The binder covers a long stretch of helix on its target, an NTP pyrophosphohydrolase MazG-like domain-containing protein, along with the loops at either end. The helical surface mixes small and hydrophobic side chains with charged ones, and both loops carry acidic residues. The binder is a 68-residue minibinder with two helices.

Target sequence: MREQDRVADFFDEHDLEGEPAYQLLDLTSEVGELAKDAVESTDYGASGEVEVKSDEVGDVLFSLLAVANSLDLDASACLDEAIEKYESRIEATGTASSGE

Starting binder: DEFKKKADETLKQWDDVNDGKKKQVRKSDLSDDGKKERLAQLDAERAALEAFIQVLIAAHEAYEAARQ

Structure prediction before any mutation:
Amino acid sequence: MREQDRVADFFDEHDLEGEPAYQLLDLTSEVGELAKDAVESTDYGASGEVEVKSDEVGDVLFSLLAVANSLDLDASACLDEAIEKYESRIEATGTASSGE
Amino acid sequence: DEFKKKADETLKQWDDVNDGKKKQVRKSDLSDDGKKERLAQLDAERAALEAFIQVLIAAHEAYEAARQ
Repeated sequence: MREQDRVADFFDEHDLEGEPAYQLLDLTSEVGELAKDAVESTDYGASGEVEVKSDEVGDVLFSLLAVANSLDLDASACLDEAIEKYESRIEATGTASSGE
Repeated sequence: DEFKKKADETLKQWDDVNDGKKKQVRKSDLSDDGKKERLAQLDAERAALEAFIQVLIAAHEAYEAARQ
């Protein structure tokens, strides 16, 4: 995946260590920031409009790809597996969620 | 410890999100029983997140120990 390779190159260029626990913590933190903006942009439920910053979306993407690199996973293959799962659920239930 | 500090900050960040979601539930049109169920679900999600963060702290400490 080209974007996954760009993140790996960034780690190499800056001698960053790809410890899986650290990457997972980073991802958790970046998703938290995105969620915080979503909650705040709706004025804690007073508005139905969710607004998030594009660089925060980028931070989540970067962090997710860093997790994949740290675990030697191909993010594109992982996405294909997830999509196949969602398609099967839609065919069986009419929804992508299994009730989660 | 830099990892532990980041872990604490991450958990606090999610506490703010969880509090916001609880506020949404309290303002909703759900029945009293529906609100109670949703609030309990949010408490369970928060507890699961804290457990996850503790697993990451333990994994990091093991990683650091192996590098000694």

Every structure and every shift in binding described here is computed, not measured. Each round alters the parent, meaning the best design so far, and is judged against it.

## Round 1: positions 3 and 56

By the model's reckoning, changing F to H at position 3 and L to P at position 56 makes a weaker binder than the parent. In the parent, F3 rests on target A21, Y22 and L25, while L56 meets target A21, L24 and L25. The variant cannot be placed reliably. Histidine is more polar than phenylalanine and proline disrupts helices, so either could spoil this hydrophobic patch.

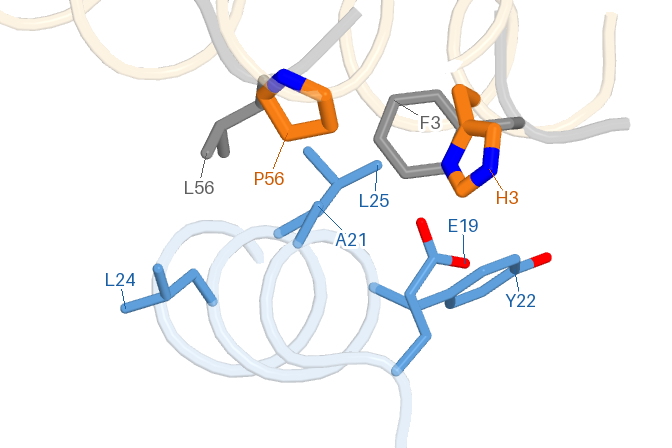
L to P at 56 and F to H at 3, laid onto the parent's pose near target A21, Y22, L24 and L25, with old side chains gray, new ones orange and target residues blue. These views use one predicted model apiece and draw its polar contacts as dashes; the text follows the consensus of the predictions, so the two can differ.

## Round 2: positions 2, 3 and 17

With E to R at position 2, F to I at position 3 and V to I at position 17, the design is predicted to perform worse against the target. No dependable pose emerges. The parent's E2 only grazes target Y22, so likelier causes are the loss of the F3 ring or extra bulk where V17 meets target A35 and K36.

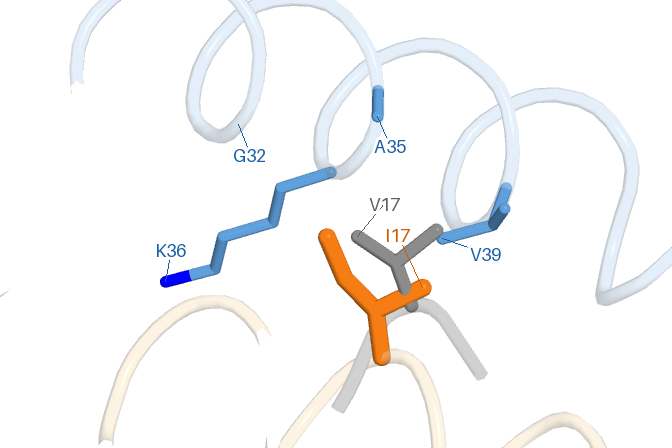
V to I at 17, beside target G32, A35, K36 and V39.

## Round 3: position 13

Given Q to K at position 13, the binder will likely bind no differently. Q13 hydrogen-bonds to the backbone of target S29 and lies against G32 and E33. Lysine also bonds to S29, but loses the packing and forms no salt bridge with E33. The parent stays.

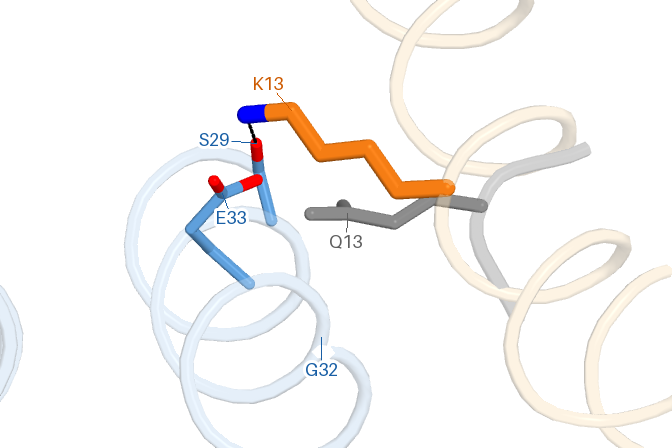
Q to K at 13, beside target S29, G32 and E33.

## Round 4: position 13

Bearing Q to L at position 13, the binder is predicted to bind more strongly. Leucine gives up the hydrogen bond and settles against target S29, G32, E33 and K36. Glycine leaves the helix surface open, and even charged side chains have nonpolar stems, so a hydrophobic cover probably suits this spot better than a polar bond. L13 carries forward.

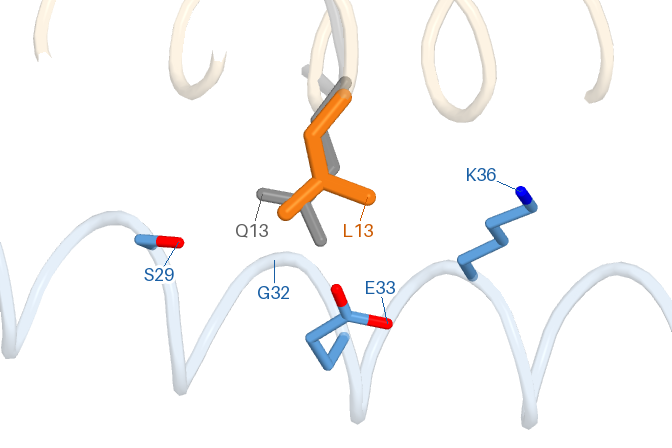
Q to L at 13, beside target S29, G32, E33 and K36.

## Round 5: positions 16, 49 and 63

Changing D to E at position 16, L to Y at position 49 and Y to M at position 63 gives a weaker predicted hit. The parent's D16 pairs with target K36, L49 brushes target T28, and Y63 lies on target E17 and E19, hydrogen-bonding to E17. Methionine cannot supply that bond, but with the variant's pose uncertain, the cause stays open.

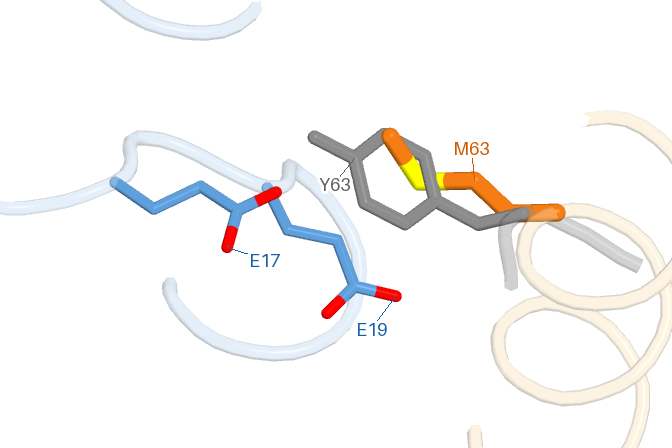
Y to M at 63, beside target E17 and E19.

## Round 6: positions 13, 49 and 56

With L to Q at position 13, L to S at position 49 and L to Y at position 56 installed, the design is expected to be a far inferior binder. It finds no convincing pose. Reverting position 13 undoes the round 4 gain, and tyrosine may also be too large for the space L56 fills against target A21, L24 and L25.

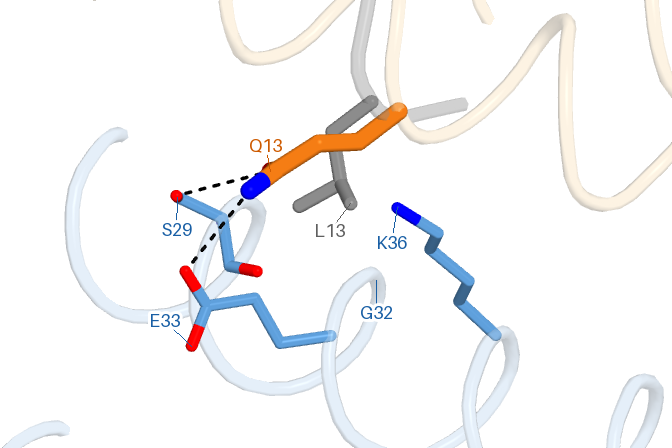
L to Q at 13, beside target S29, G32, E33 and K36.

## Round 7: positions 21, 23 and 67

The variant with K to L at position 21, K to I at position 23 and R to N at position 67 is, by the model's reckoning, as good a binder as the parent. Where the lysines had no lasting contact, L21 reaches target V39 and I23 reaches target Y44. Meanwhile, the salt bridge from R67 to target E17 disappears. These effects may cancel or simply be small. The parent stays.

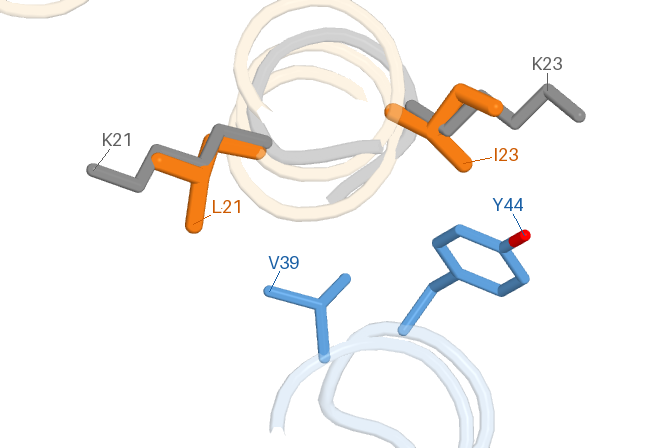
K to L at 21 and K to I at 23, beside target V39 and Y44.

## Round 8: positions 13, 17 and 49

With L to F at position 13, V to A at position 17 and L to E at position 49, the binder performs far worse in the prediction. Its placement is unreliable. Phenylalanine could crowd target G32, alanine could leave a gap over A35 and K36, and glutamate brings charge near T28. Any of these may contribute.

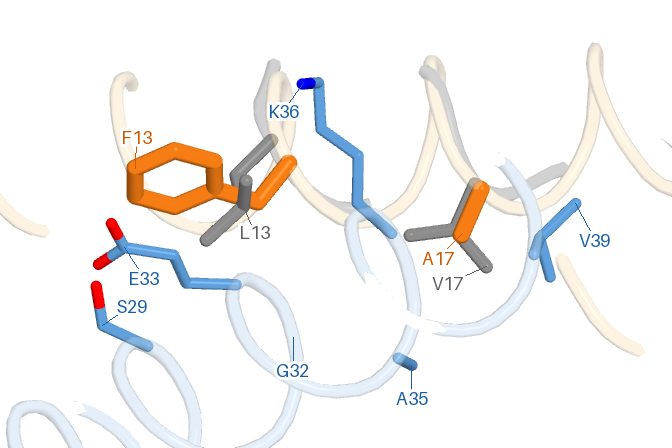
L to F at 13 and V to A at 17, beside target S29, G32, E33, A35, K36 and V39.

## Round 9: positions 6, 56 and 67

Given K to R at position 6, L to V at position 56 and R to H at position 67, the binder will likely bind far worse. The model cannot settle on a pose. In the parent, K6 and R67 form salt bridges with target D26 and E17, respectively. Arginine preserves the charge at 6, and round 7 tolerated losing R67, which casts suspicion on the shorter valine at 56.

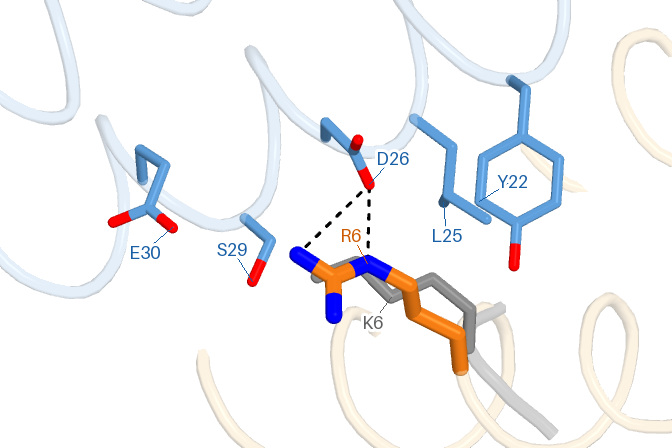
K to R at 6, beside target Y22, L25, D26, S29 and E30.

## Round 10: positions 24, 56 and 67

Bearing Q to E at position 24, L to I at position 56 and R to D at position 67, the binder is predicted to bind much less strongly. Again there is no trustworthy pose. Aspartate at 67 could repel target E17, glutamate adds charge where Q24 met target Y44, and isoleucine's earlier branching may fit poorly against target L24 and L25.

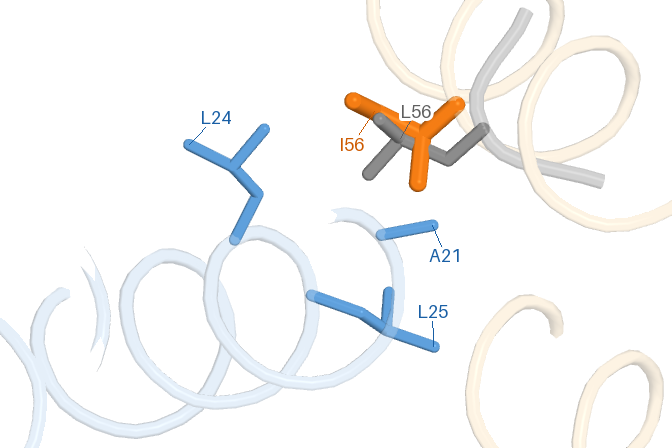
L to I at 56, beside target A21, L24 and L25.

## Round 11: positions 24 and 27

Changing Q to M at position 24 and K to R at position 27 gives a stronger predicted hit. Q24 lay against target Y44 alone, whereas the flexible, nonpolar methionine spreads across V39, Y44 and G45. R27 hydrogen-bonds to the backbone of target D43, where lysine had no stable partner. Either or both may help secure this loop, and both carry forward.

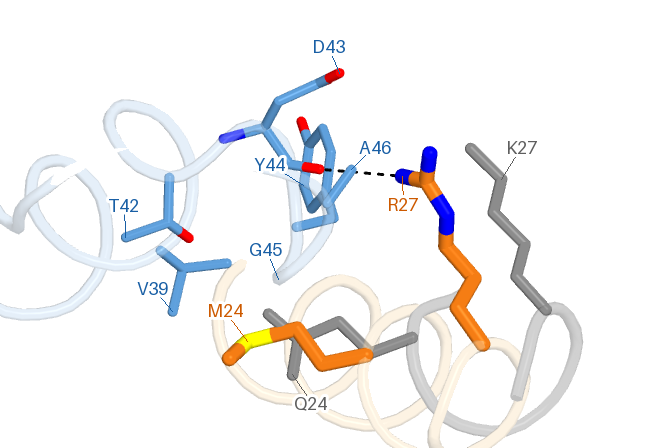
Q to M at 24 and K to R at 27, beside target V39 and the stretch from T42 to A46.

## Round 12: positions 13, 14 and 16

With L to M at position 13, W to Y at position 14 and D to E at position 16 in place, the design is expected to prove an inferior binder. M13 keeps leucine's contacts, and E16 keeps the salt bridge to target K36. Y14 retains the bond to the target T28 backbone and adds one to G32, but no longer covers V31 and A35. That lost coverage is the likeliest cost.

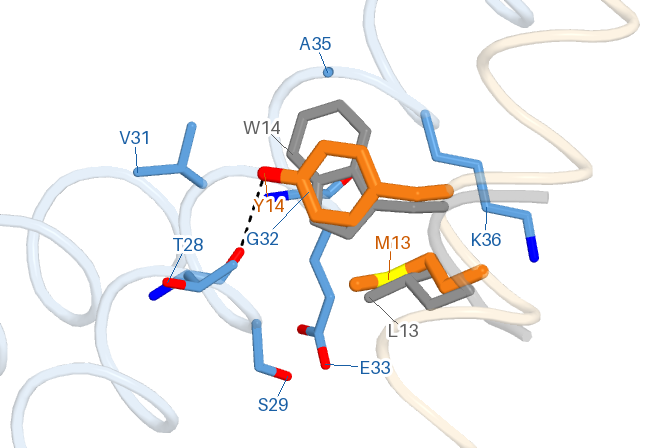
W to Y at 14 and L to M at 13, beside target T28, S29, V31, G32, E33, A35 and K36.

## Round 13: positions 16, 23 and 49

The model rates the variant with D to W at position 16, K to I at position 23 and L to I at position 49 a stronger binder. W16 trades the salt bridge for broad contact with target K36, V39, E40 and Y44. I23 takes over lysine's contact with Y44, and I49 sits clear of the target. Elsewhere, binder I53 gains target L25 while M24 loses target V39. Added nonpolar contact may explain the gain, and all three changes carry forward.

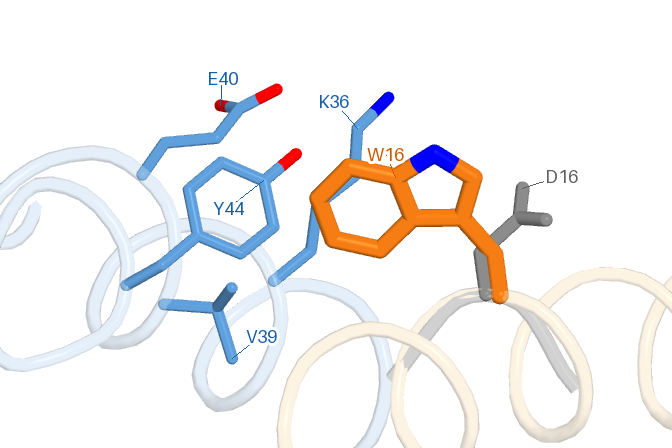
D to W at 16, beside target K36, V39, E40 and Y44.

## Round 14: positions 1, 2 and 16

With D to S at position 1, E to P at position 2 and W to D at position 16, the design is predicted to perform better against the target. Positions 1 and 2 make no lasting contact before or after. D16 only skims target K36, while M24 regains target V39. The contacts do not readily explain this, though serine and proline may start the helix well and remove negative charge near an acidic target. All three carry forward, so W16 proves dispensable in this setting.

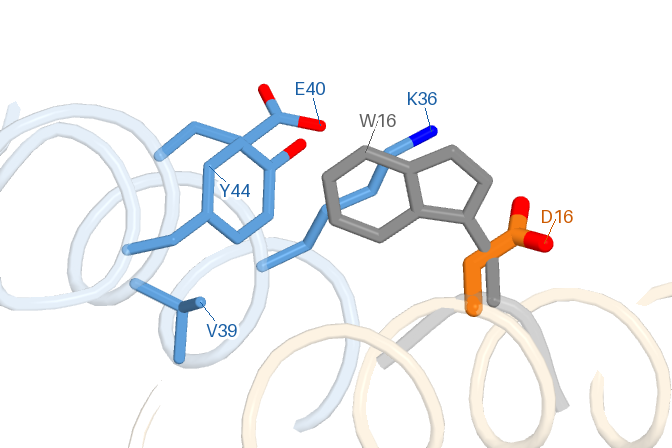
W to D at 16, beside target K36, V39, E40 and Y44.

## Round 15: positions 25, 32 and 48

Given V to A at position 25, D to E at position 32 and A to G at position 48, the binder will likely bind far worse. None of these positions holds the target in the parent, yet the variant has no reliable pose. A smaller side chain at 25 and a flexible glycine within the second helix may loosen the binder's own fold.

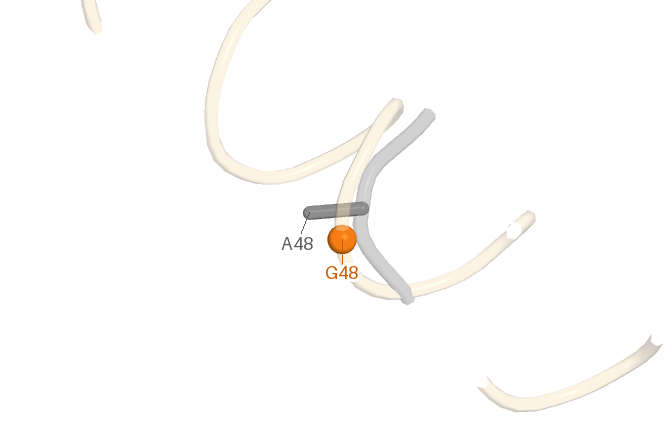
A to G at 48, laid onto the parent's pose, with no target residue close enough to draw.

## Round 16: position 14

Bearing W to F at position 14, the binder is predicted to bind less strongly. Phenylalanine touches target T28 and G32, but cannot hydrogen-bond to the T28 backbone and misses V31 and A35. Binder I53 also loses target L25, although K6 gains packing on target D26. Tyrosine kept the bond in round 12 and that variant also fell behind, so tryptophan's larger ring probably matters.

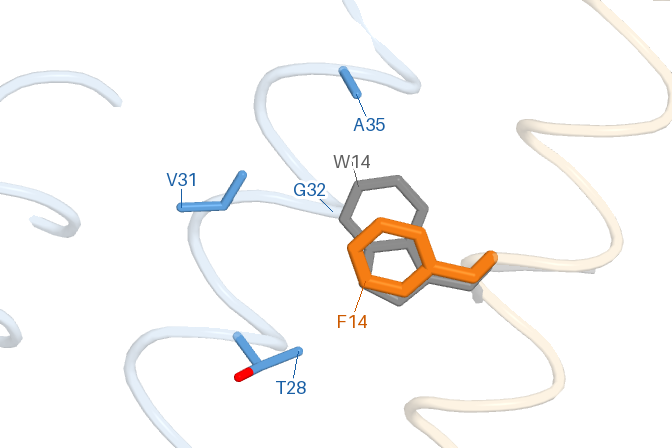
W to F at 14, beside target T28, V31, G32 and A35.

## Round 17: positions 15 and 43

Changing D to R at position 15 and D to N at position 43 of the binder gives a weaker predicted hit. Neither position has a steady target contact before or after. Binder I53 slips off target L25, hinting at an indirect shift, but the cause is unclear.

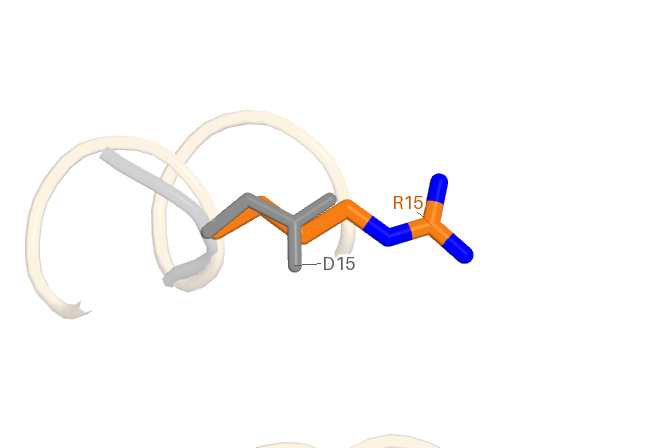
D to R at 15, with no target residue close enough to draw.

## Round 18: positions 47, 55 and 67

With A to D at position 47, V to I at position 55 and R to N at position 67 installed, the design is expected to be an equivalent binder. Positions 47 and 55 stay off the interface, and N67 drops the salt bridge to target E17. As in round 7, that bridge appears to be worth little. The parent stays.

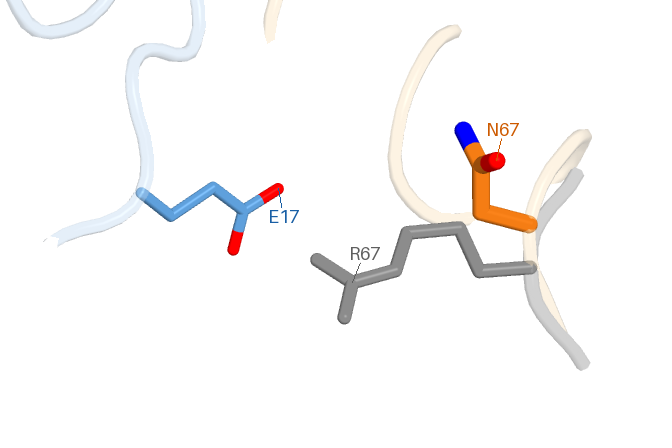
R to N at 67, beside target E17.

## Round 19: position 21

By the model's reckoning, K to L at position 21 leaves the binder as good as the parent. Lysine just grazes target V39 and leucine sits against it. Binder M24 already covers V39, which may leave little to gain. The parent stays.

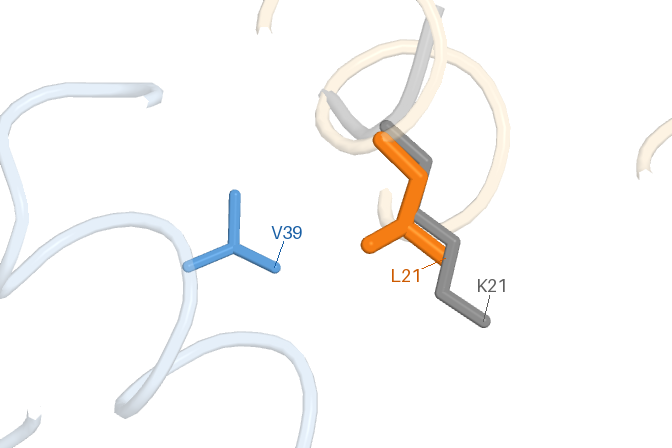
K to L at 21, beside target V39.

## What this target wants

The best design comes from round 14. It has a confidently modelled interface and is predicted to bind far better than the start, from which it differs by S1, P2, L13, I23, M24, R27 and I49.

Final binder: SPFKKKADETLKLWDDVNDGKKIMVRRSDLSDDGKKERLAQLDAERAAIEAFIQVLIAAHEAYEAARQ

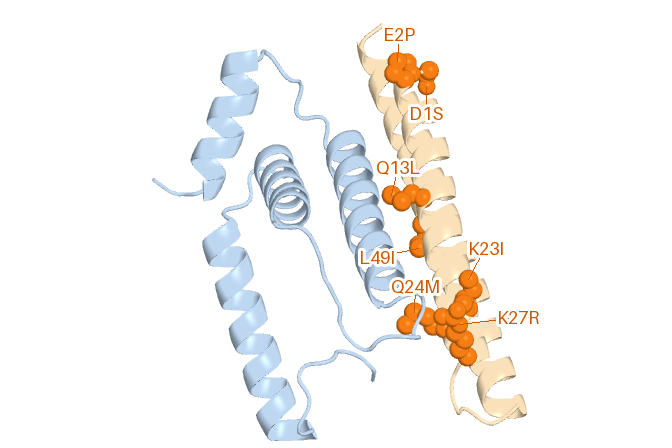
The whole final complex, with the target pale blue, the binder pale orange and side chains that differ from the start shown as orange spheres.

The predictions favor a hydrophobic stripe along the target helix. The clearest evidence is for leucine at binder position 13, over target S29 to K36, and tryptophan at 14, bonding to the T28 backbone while covering V31, G32 and A35. Binder V17 extends the stripe, and F3, A7, T10, I53 and L56 gather around target L25. Every variant replacing F3, V17 or L56 fares worse in the model, though always alongside other changes.

At one end, the predictions favor the nonpolar I23 and M24 against target Y44, with R27 bonding to the backbone of D43 and Y44. Toward the other, binder K6 pairs with target D26, and H60 and Y63 hydrogen-bond to target E19 and E17, respectively. The R67 salt bridge looks optional, as does extra packing from position 16 or 21.

The modelled results argue against a smaller ring at 14 or a polar side chain at 13. More tentatively, they warn against reshaping L56 or putting proline or glycine in the middle of the second helix.